# Nanobody substitutions against an AAA+ lid domain protein

The target is an AAA ATPase AAA+ lid domain-containing protein from Euteleostomi.

Target sequence: MGQREQILKLILENESVDHSVNLVDVSRETDGFSGSDLREMCRDAALLCVRDFVHAQNDSPTEDFIRPIHQSDLQKAVGKMKKSKMAGGHGGLLHAALD

Starting nanobody, numbered sequentially along the chain: EVQLQASGGGLVQAGGSLRLSCAASGRISGDNLMAWFRQAPGKEREFVTAILLSDGSTSYTDSVKGRFTISRDNAKNTVYLEMNSLKPEDTAVYYCATIILLGGGGGFREGGGAYWGQGTQVTVSS

The predicted pose of the binder on its target:
């Protein structure tokens, strides 16, 4: 969807994003997502980059640089949001506990 | 916006202890990364420790492992650095900093999206 793609571009416009990221593909996988869903998804993707920074400091503690967002970060974030929406729609507290 | 206030520095003898505080005002979420950096005279600023608030994971530069502990008081938007077994080479201005998710990218590098507090001086005499 072109509108969701434009929302994703706006959310990420000031972020460090890898040049290979394809927001068209992300928009295709996010049918039914609201703008706030898309923003939370992008926050989740950014969190993966920050988590890697913390883990890298334990292994090679010389970098003060947080890596750019990659397609895989966004794909994981899409999957997480879909699980959250499905658990909420089914009232599945058990599904939240297993995740 | 976020403003950070670092405090708790001072003069201490080698082997002594200090506790630094970094209080945040403004919007801090549980997803933020909070970190301490330090800069000794004539040296570049260096990473000391960080805590990722979402899962509590921490990292430490090798020279402080086992001596320094980072922690957070979740109720007060405050991060602490307990510094034990202090050495003269720990003498520096200590800065706290935070990364806000979707806050600009680039991390703690110059021109990145990190928010920095004013420093607090730690001096360890031999």
């Amino acid at each position: 969807m072109g509108q969701r793609e434009q929302i994703l571009k706006l959310i990420l416009e000031n972020e460090s994003v890898d040049h290979s990221v394809n927001l068209v593909d992300v928009s295709r996988e996010t049918d039914g997502f609201s703008g706030s869903d898309l923003r939370e998804m992008c926050r989740d993707a950014a969190l993966l980059c920050v988590r890697d920074f913390v883990h890298a400091q334990n292994d090679s503690p010389t970098e003060d640089f947080i890596r750019p967002i990659h397609q895989s970060d966004l794909q994981k974030a899409v999957g997480k949001m879909k699980k959250s929406k499905m658990a909420g729609g089914h009232g599945g507290l058990l599904h939240a506990a297993l995740d | 916006e976020v403003q950070l206030q670092a405090s708790g520095g001072g003069l201490v003898q080698a082997g002594g202890s200090l506790r630094l505080s970094c209080a945040a005002s403004g919007r801090i979420s549980g997803d933020n990364l909070m970190a301490w950096f330090r800069q000794a005279p004539g040296k570049e600023r260096e990473f000391v420790t960080a805590i990722l608030l979402s899962d509590g994971s921490t990292s430490y530069t090798d020279s402080v492992k086992g001596r320094f502990t980072i922690s957070r008081d979740n109720a007060k938007n405050t991060v602490y650095l307990e510094m034990n077994s202090l050495k003269p080479e720990d003498t520096a201005v200590y800065y706290c900093a935070t990364i806000i998710l979707l806050g600009g990218g680039g991390g703690f590098r110059e021109g990145g999206g990190a928010y920095w507090g004013q420093g607090t001086q730690v001096t360890v005499s031999s």

All structures and effects here come from comparing computer-predicted complexes, and none is measured.

## D31Q

Binder D31, in CDR1, forms a salt bridge with target R43. With glutamine there, the nanobody is predicted to bind about as tightly as the starting design, which remains the baseline.

Q31 makes no lasting contact. Elsewhere, binder L102 reaches target I11, binder R109 gains a backbone hydrogen bond with target D64, and binder L52 leaves target L47. Either the salt bridge is worth little or these adjustments offset its loss.

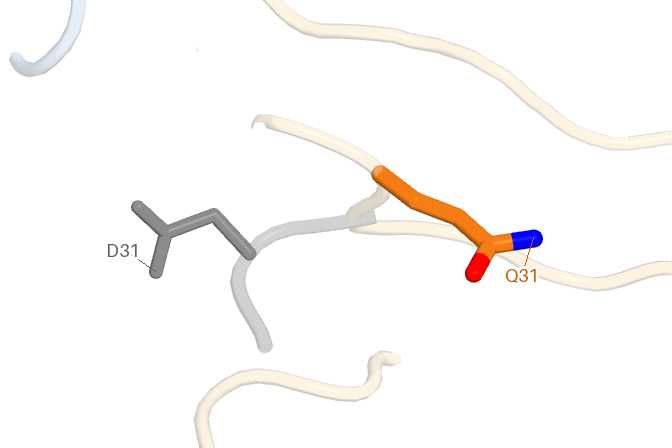
D31Q with the old binder overlaid on the new pose, old side chain gray and new orange; target residues, blue in close-ups, are too distant to appear. Here and below, any dashes link polar atoms that lie close in one sampled model; the description keeps to bonds found in a majority of the models.

## L33Y

Binder L33, also in CDR1, rests against target V50 and F53. The tyrosine variant reduces predicted binding.

It has no reliable pose, so its contacts are unknown. A larger ring with a polar tip may fit poorly against this hydrophobic stretch of helix.

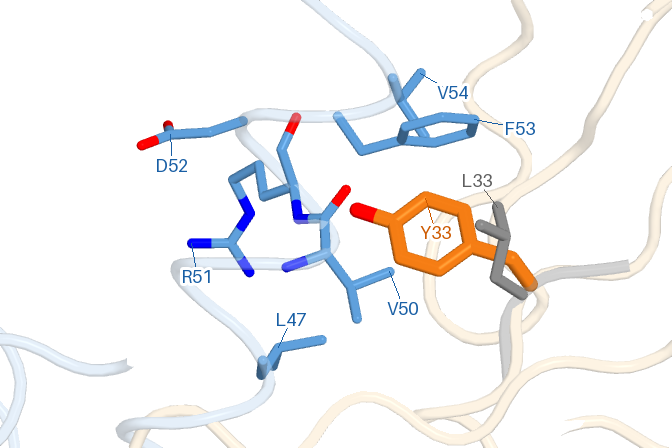
L33Y overlaid on the earlier pose, with target L47, V50, R51, F53 and V54.

## S54D

Binder S54, in CDR2, only grazes target L47. The computed verdict on aspartate is neutral, so serine stays.

D54 packs against L47 and forms a salt bridge with target R51. The cost of stripping water from the charged groups may cancel what the pairing earns.

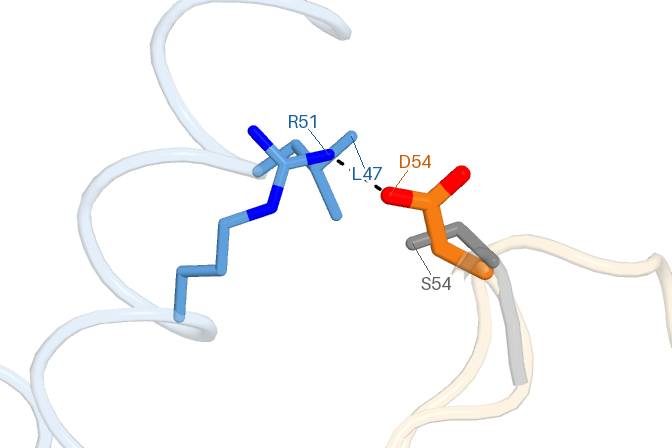
S54D with target L47 and R51.

## F108Y

Binder F108, in CDR3, packs against target F53 and shares a backbone hydrogen bond with target D64. When F108Y is modeled, the complex is destabilized.

No dependable pose emerges. Tyrosine adds only a hydroxyl, so the site may lack room or a hydrogen-bond partner for it.

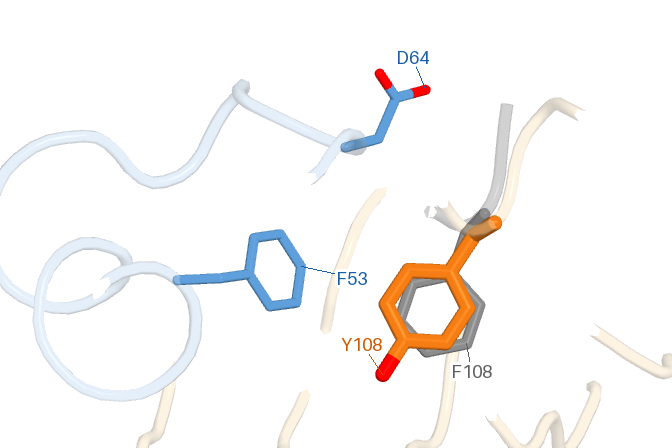
F108Y with target F53 and D64.

## D31E

This substitution lengthens the binder's aspartate that pairs with target R43. Against the baseline, the variant ties on predicted affinity and is not kept.

E31 preserves the salt bridge. Since glutamine also ties without one, the charge pair appears to matter little in this pose.

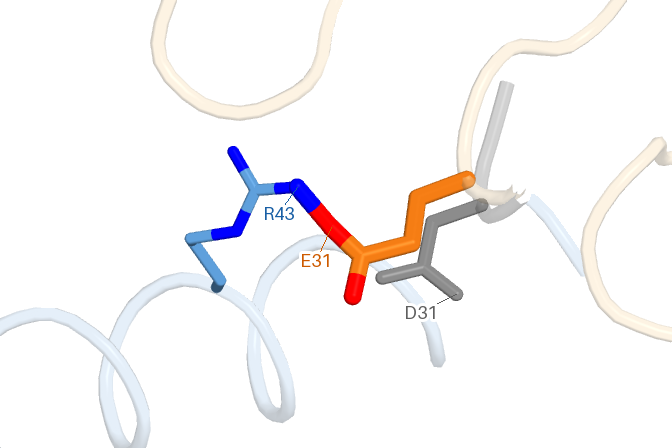
D31E with target R43.

## S29T

Binder S29, in CDR1, brushes target R43. Following S29T, the modeled complex is about equally stable, and the baseline stands.

Threonine's contact is just as marginal, so its extra methyl group probably has nothing to pack against.

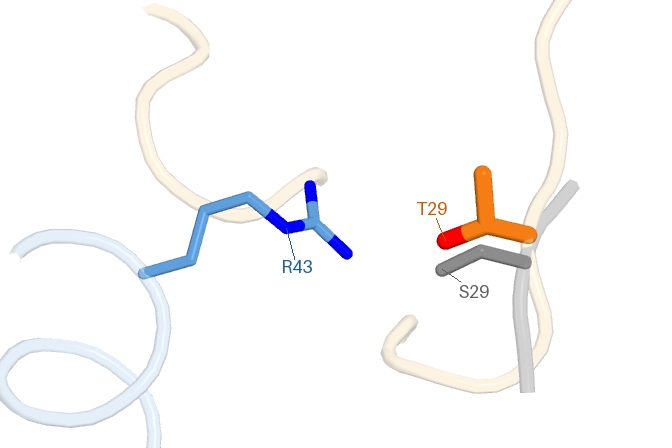
S29T with target R43.

## S59L

Binder S59, in CDR2, lies against target V54 and Q57. With leucine, the nanobody is predicted to bind more tightly, and this becomes the baseline.

The pose shifts, and L59 packs against target V50, R51 and V54. Two valines and the aliphatic stem of an arginine plausibly suit leucine better than a small polar serine.

The shift also brings binder F47 onto target V54 and gives binder D31 another salt bridge, with target R39. In exchange, binder L33 leaves target F53, binder L52 leaves target L47 and R51, and binder D55 ends up near the like-charged target D44.

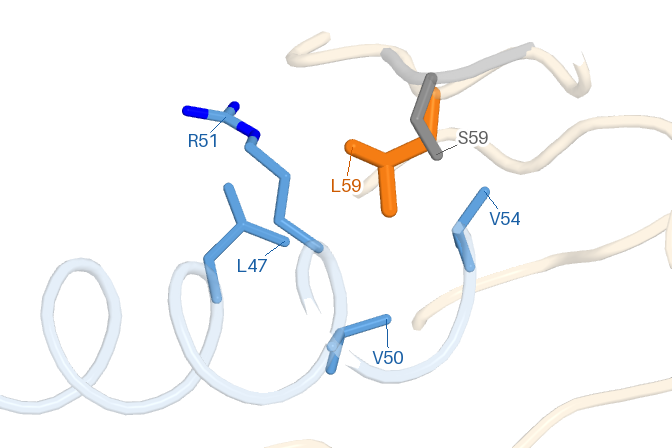
S59L with the old binder overlaid on the new pose, showing target L47, V50, R51 and V54.

## F108G

In the new baseline, binder F108 still packs against target F53. Replacing it with glycine sharply reduces predicted binding.

The variant cannot be placed with confidence. Glycine removes the ring and loosens an already glycine-rich loop. Taken with the tyrosine result, this suggests a close fit for phenylalanine.

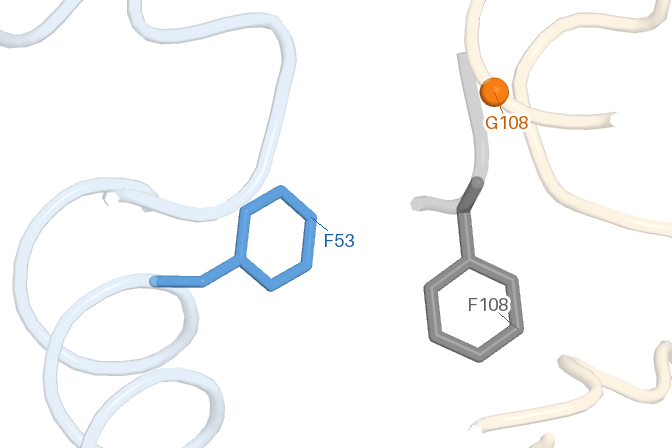
F108G overlaid on the earlier pose, with target F53.

## S54A

Binder S54 now makes only glancing contact with target R43. The computed verdict on alanine is a gain, and A54 is carried forward.

Alanine hardly touches R43 either, although binder D62 newly meets target N58. The local contacts do not explain the improvement.

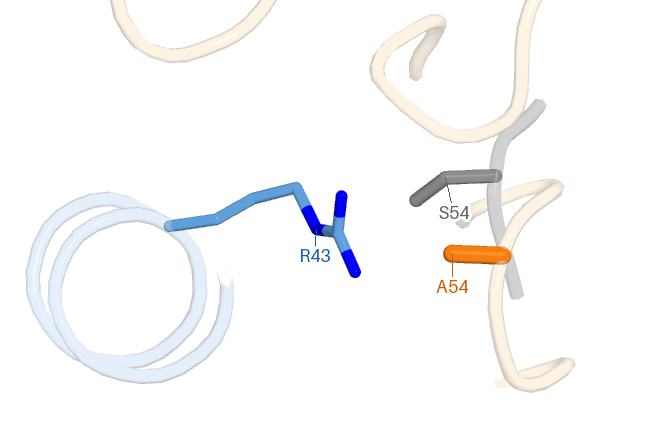
S54A with target R43.

## D31N/T58E/L59I

Binder D31 pairs with target R39 and R43, binder T58 in CDR2 has no persistent contact, and binder L59 covers target V50, R51 and V54. When the three substitutions are modeled together, the complex is stabilized, and all join the baseline.

N31 trades the salt bridges for a hydrogen bond to R43, E58 makes a backbone hydrogen bond with R51, and I59 keeps leucine's partners. Binder L102 loses contact with target R39. The added hydrogen bond at 58 or isoleucine's branched shape could help, but this variant cannot separate the contributions.

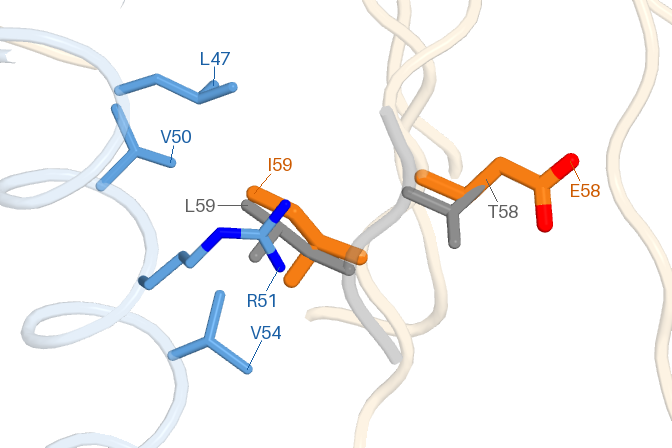
L59I and T58E with target L47, V50, R51 and V54.

## N31D

Binder N31 hydrogen-bonds to target R43, and this substitution restores the original aspartate. Against the baseline, the variant loses on predicted affinity.

The salt bridges with target R39 and R43 return, but binder L101 stops packing on R43 and binder E44 loses target T62. Aspartate may draw R43 away from useful packing. Asparagine is therefore preferred in this background, consistent with the earlier signs that a charge here is dispensable.

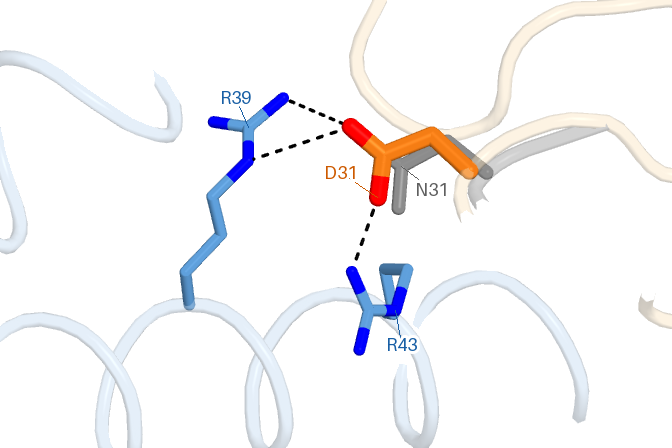
N31D with target R39 and R43.

## N31D/G106D/G107R

Binder N31 bonds to target R43, while in CDR3, G106 has no stable contact and G107 skims target I66. Following these substitutions, the modeled complex is less stable.

D31 again pairs with target R39 and R43. D106 and R107 both pack against target F65, and D106 shares a backbone hydrogen bond with I66. Binder L102 gains contacts with target E15 and R39, while binder L101 loses target R43 and binder R109 loses target D64. N31D is unfavorable alone, so the loss cannot be pinned on the glycine replacements from this result.

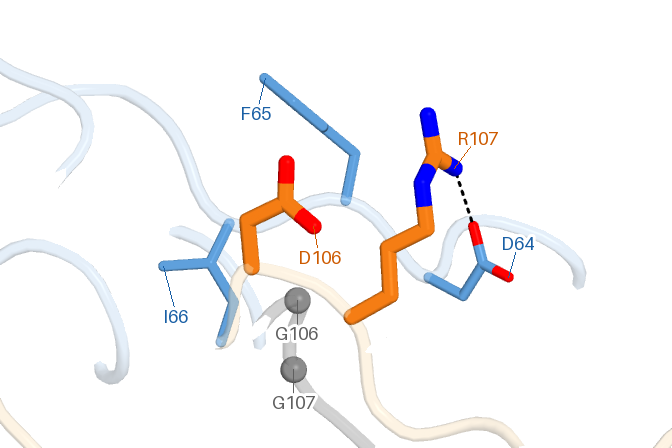
G106D and G107R with target D64, F65 and I66.

## G107R

Here only binder G107, lightly touching target I66, is replaced. The nanobody is predicted to bind more loosely than the baseline.

R107 packs against target F65 and binder L102 gains a backbone hydrogen bond with target E15, while binder E44 loses target T62. These contacts do not clearly account for the loss. Perhaps the loop needs glycine's backbone freedom.

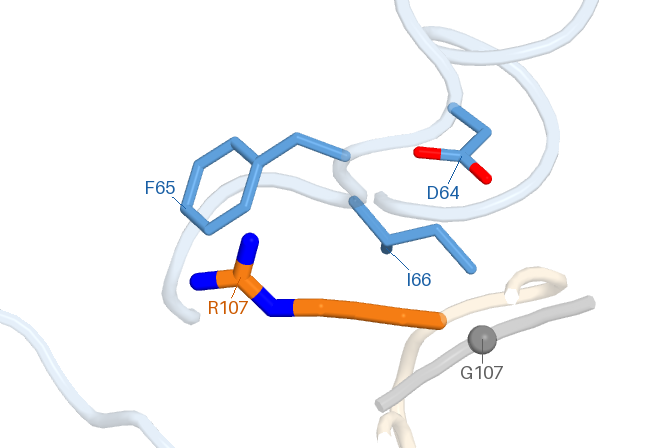
G107R with target D64, F65 and I66.

## L52I

Binder L52, in CDR2, packs against target R43 in the baseline. The isoleucine variant greatly reduces predicted binding.

I52 contacts target L47 instead. Binder L33 loses L47, and binder F37 loses target F53. Binder D55 moves away from target D44, but that relief is evidently not enough. Branching next to the backbone probably disturbs the neighboring hydrophobic packing.

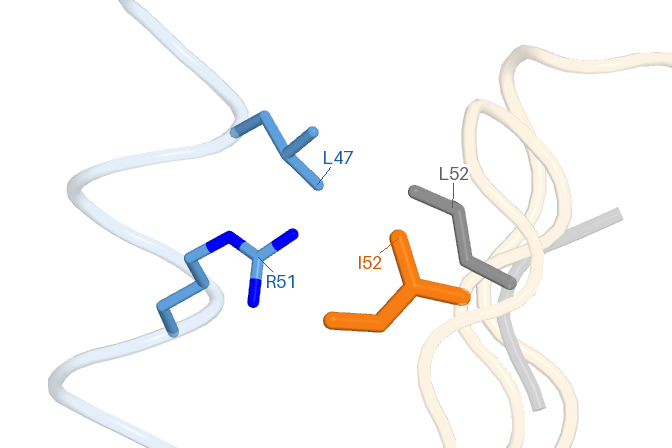
L52I with the old binder overlaid on the new pose, showing target L47 and R51.

## L101W

Binder L101, in CDR3, sits against target R43 and L47. The computed verdict on tryptophan is a large loss.

No trustworthy pose is found. The indole ring is likely too bulky for the space leucine occupies along this helix.

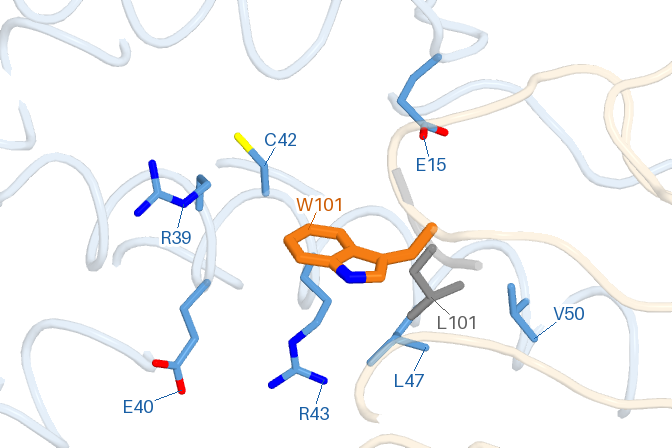
L101W with target E15, R39, C42, R43, L47 and V50.

## L101E

The same leucine, against target R43 and L47, now becomes glutamate. When L101E is modeled, the complex is strongly destabilized.

Again the pose is uncertain. Glutamate could in principle pair with R43, but would put a charge beside L47. Both substitutions suggest that this site needs a moderately sized nonpolar side chain.

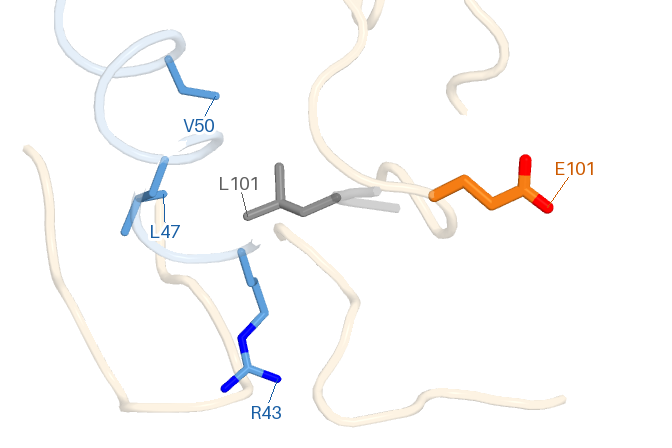
L101E overlaid on the earlier pose, with target R43, L47 and V50.

## The resulting design and what the target favors

The best design is D31N/S54A/T58E/S59I relative to the start. Its predicted binding is far better, and its interface is modeled with confidence.

Final sequence: EVQLQASGGGLVQAGGSLRLSCAASGRISGNNLMAWFRQAPGKEREFVTAILLADGSEIYTDSVKGRFTISRDNAKNTVYLEMNSLKPEDTAVYYCATIILLGGGGGFREGGGAYWGQGTQVTVSS

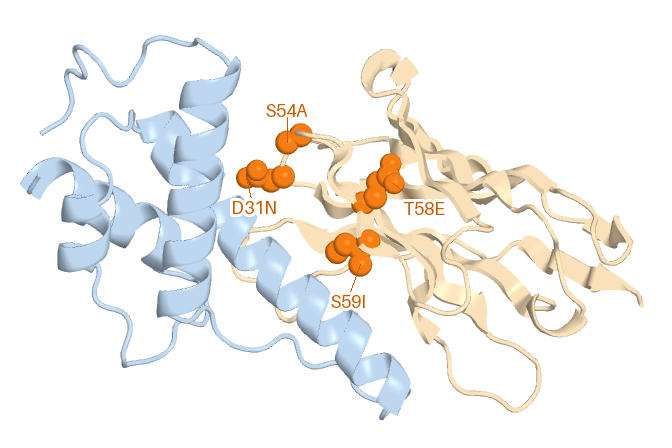
The whole final complex, with the target pale blue, the binder pale orange and side chains that differ from the start as orange spheres.

The predictions favor close hydrophobic packing along the target helix that carries R43, L47, V50, F53 and V54. On the binder, that means leucine at 33, 52 and 101, phenylalanine at 108, and leucine or isoleucine at 59. Framework F37 and F47 also cover target F53, and the backbone of binder G103 and G104 bonds to target E15, though these positions are untested.

Around that core, the models prefer neutral asparagine at binder 31, alanine at 54 and glycine at 107. Binder E58 belongs to the best design, but its own contribution is unknown.

The predictions argue against larger rings at binder 33 and 101, charge at 101, isoleucine at 52, and tyrosine or glycine at 108. They also give little reason to chase the target's arginines with acidic side chains at 31 or 54, where salt bridges form without improving predicted affinity.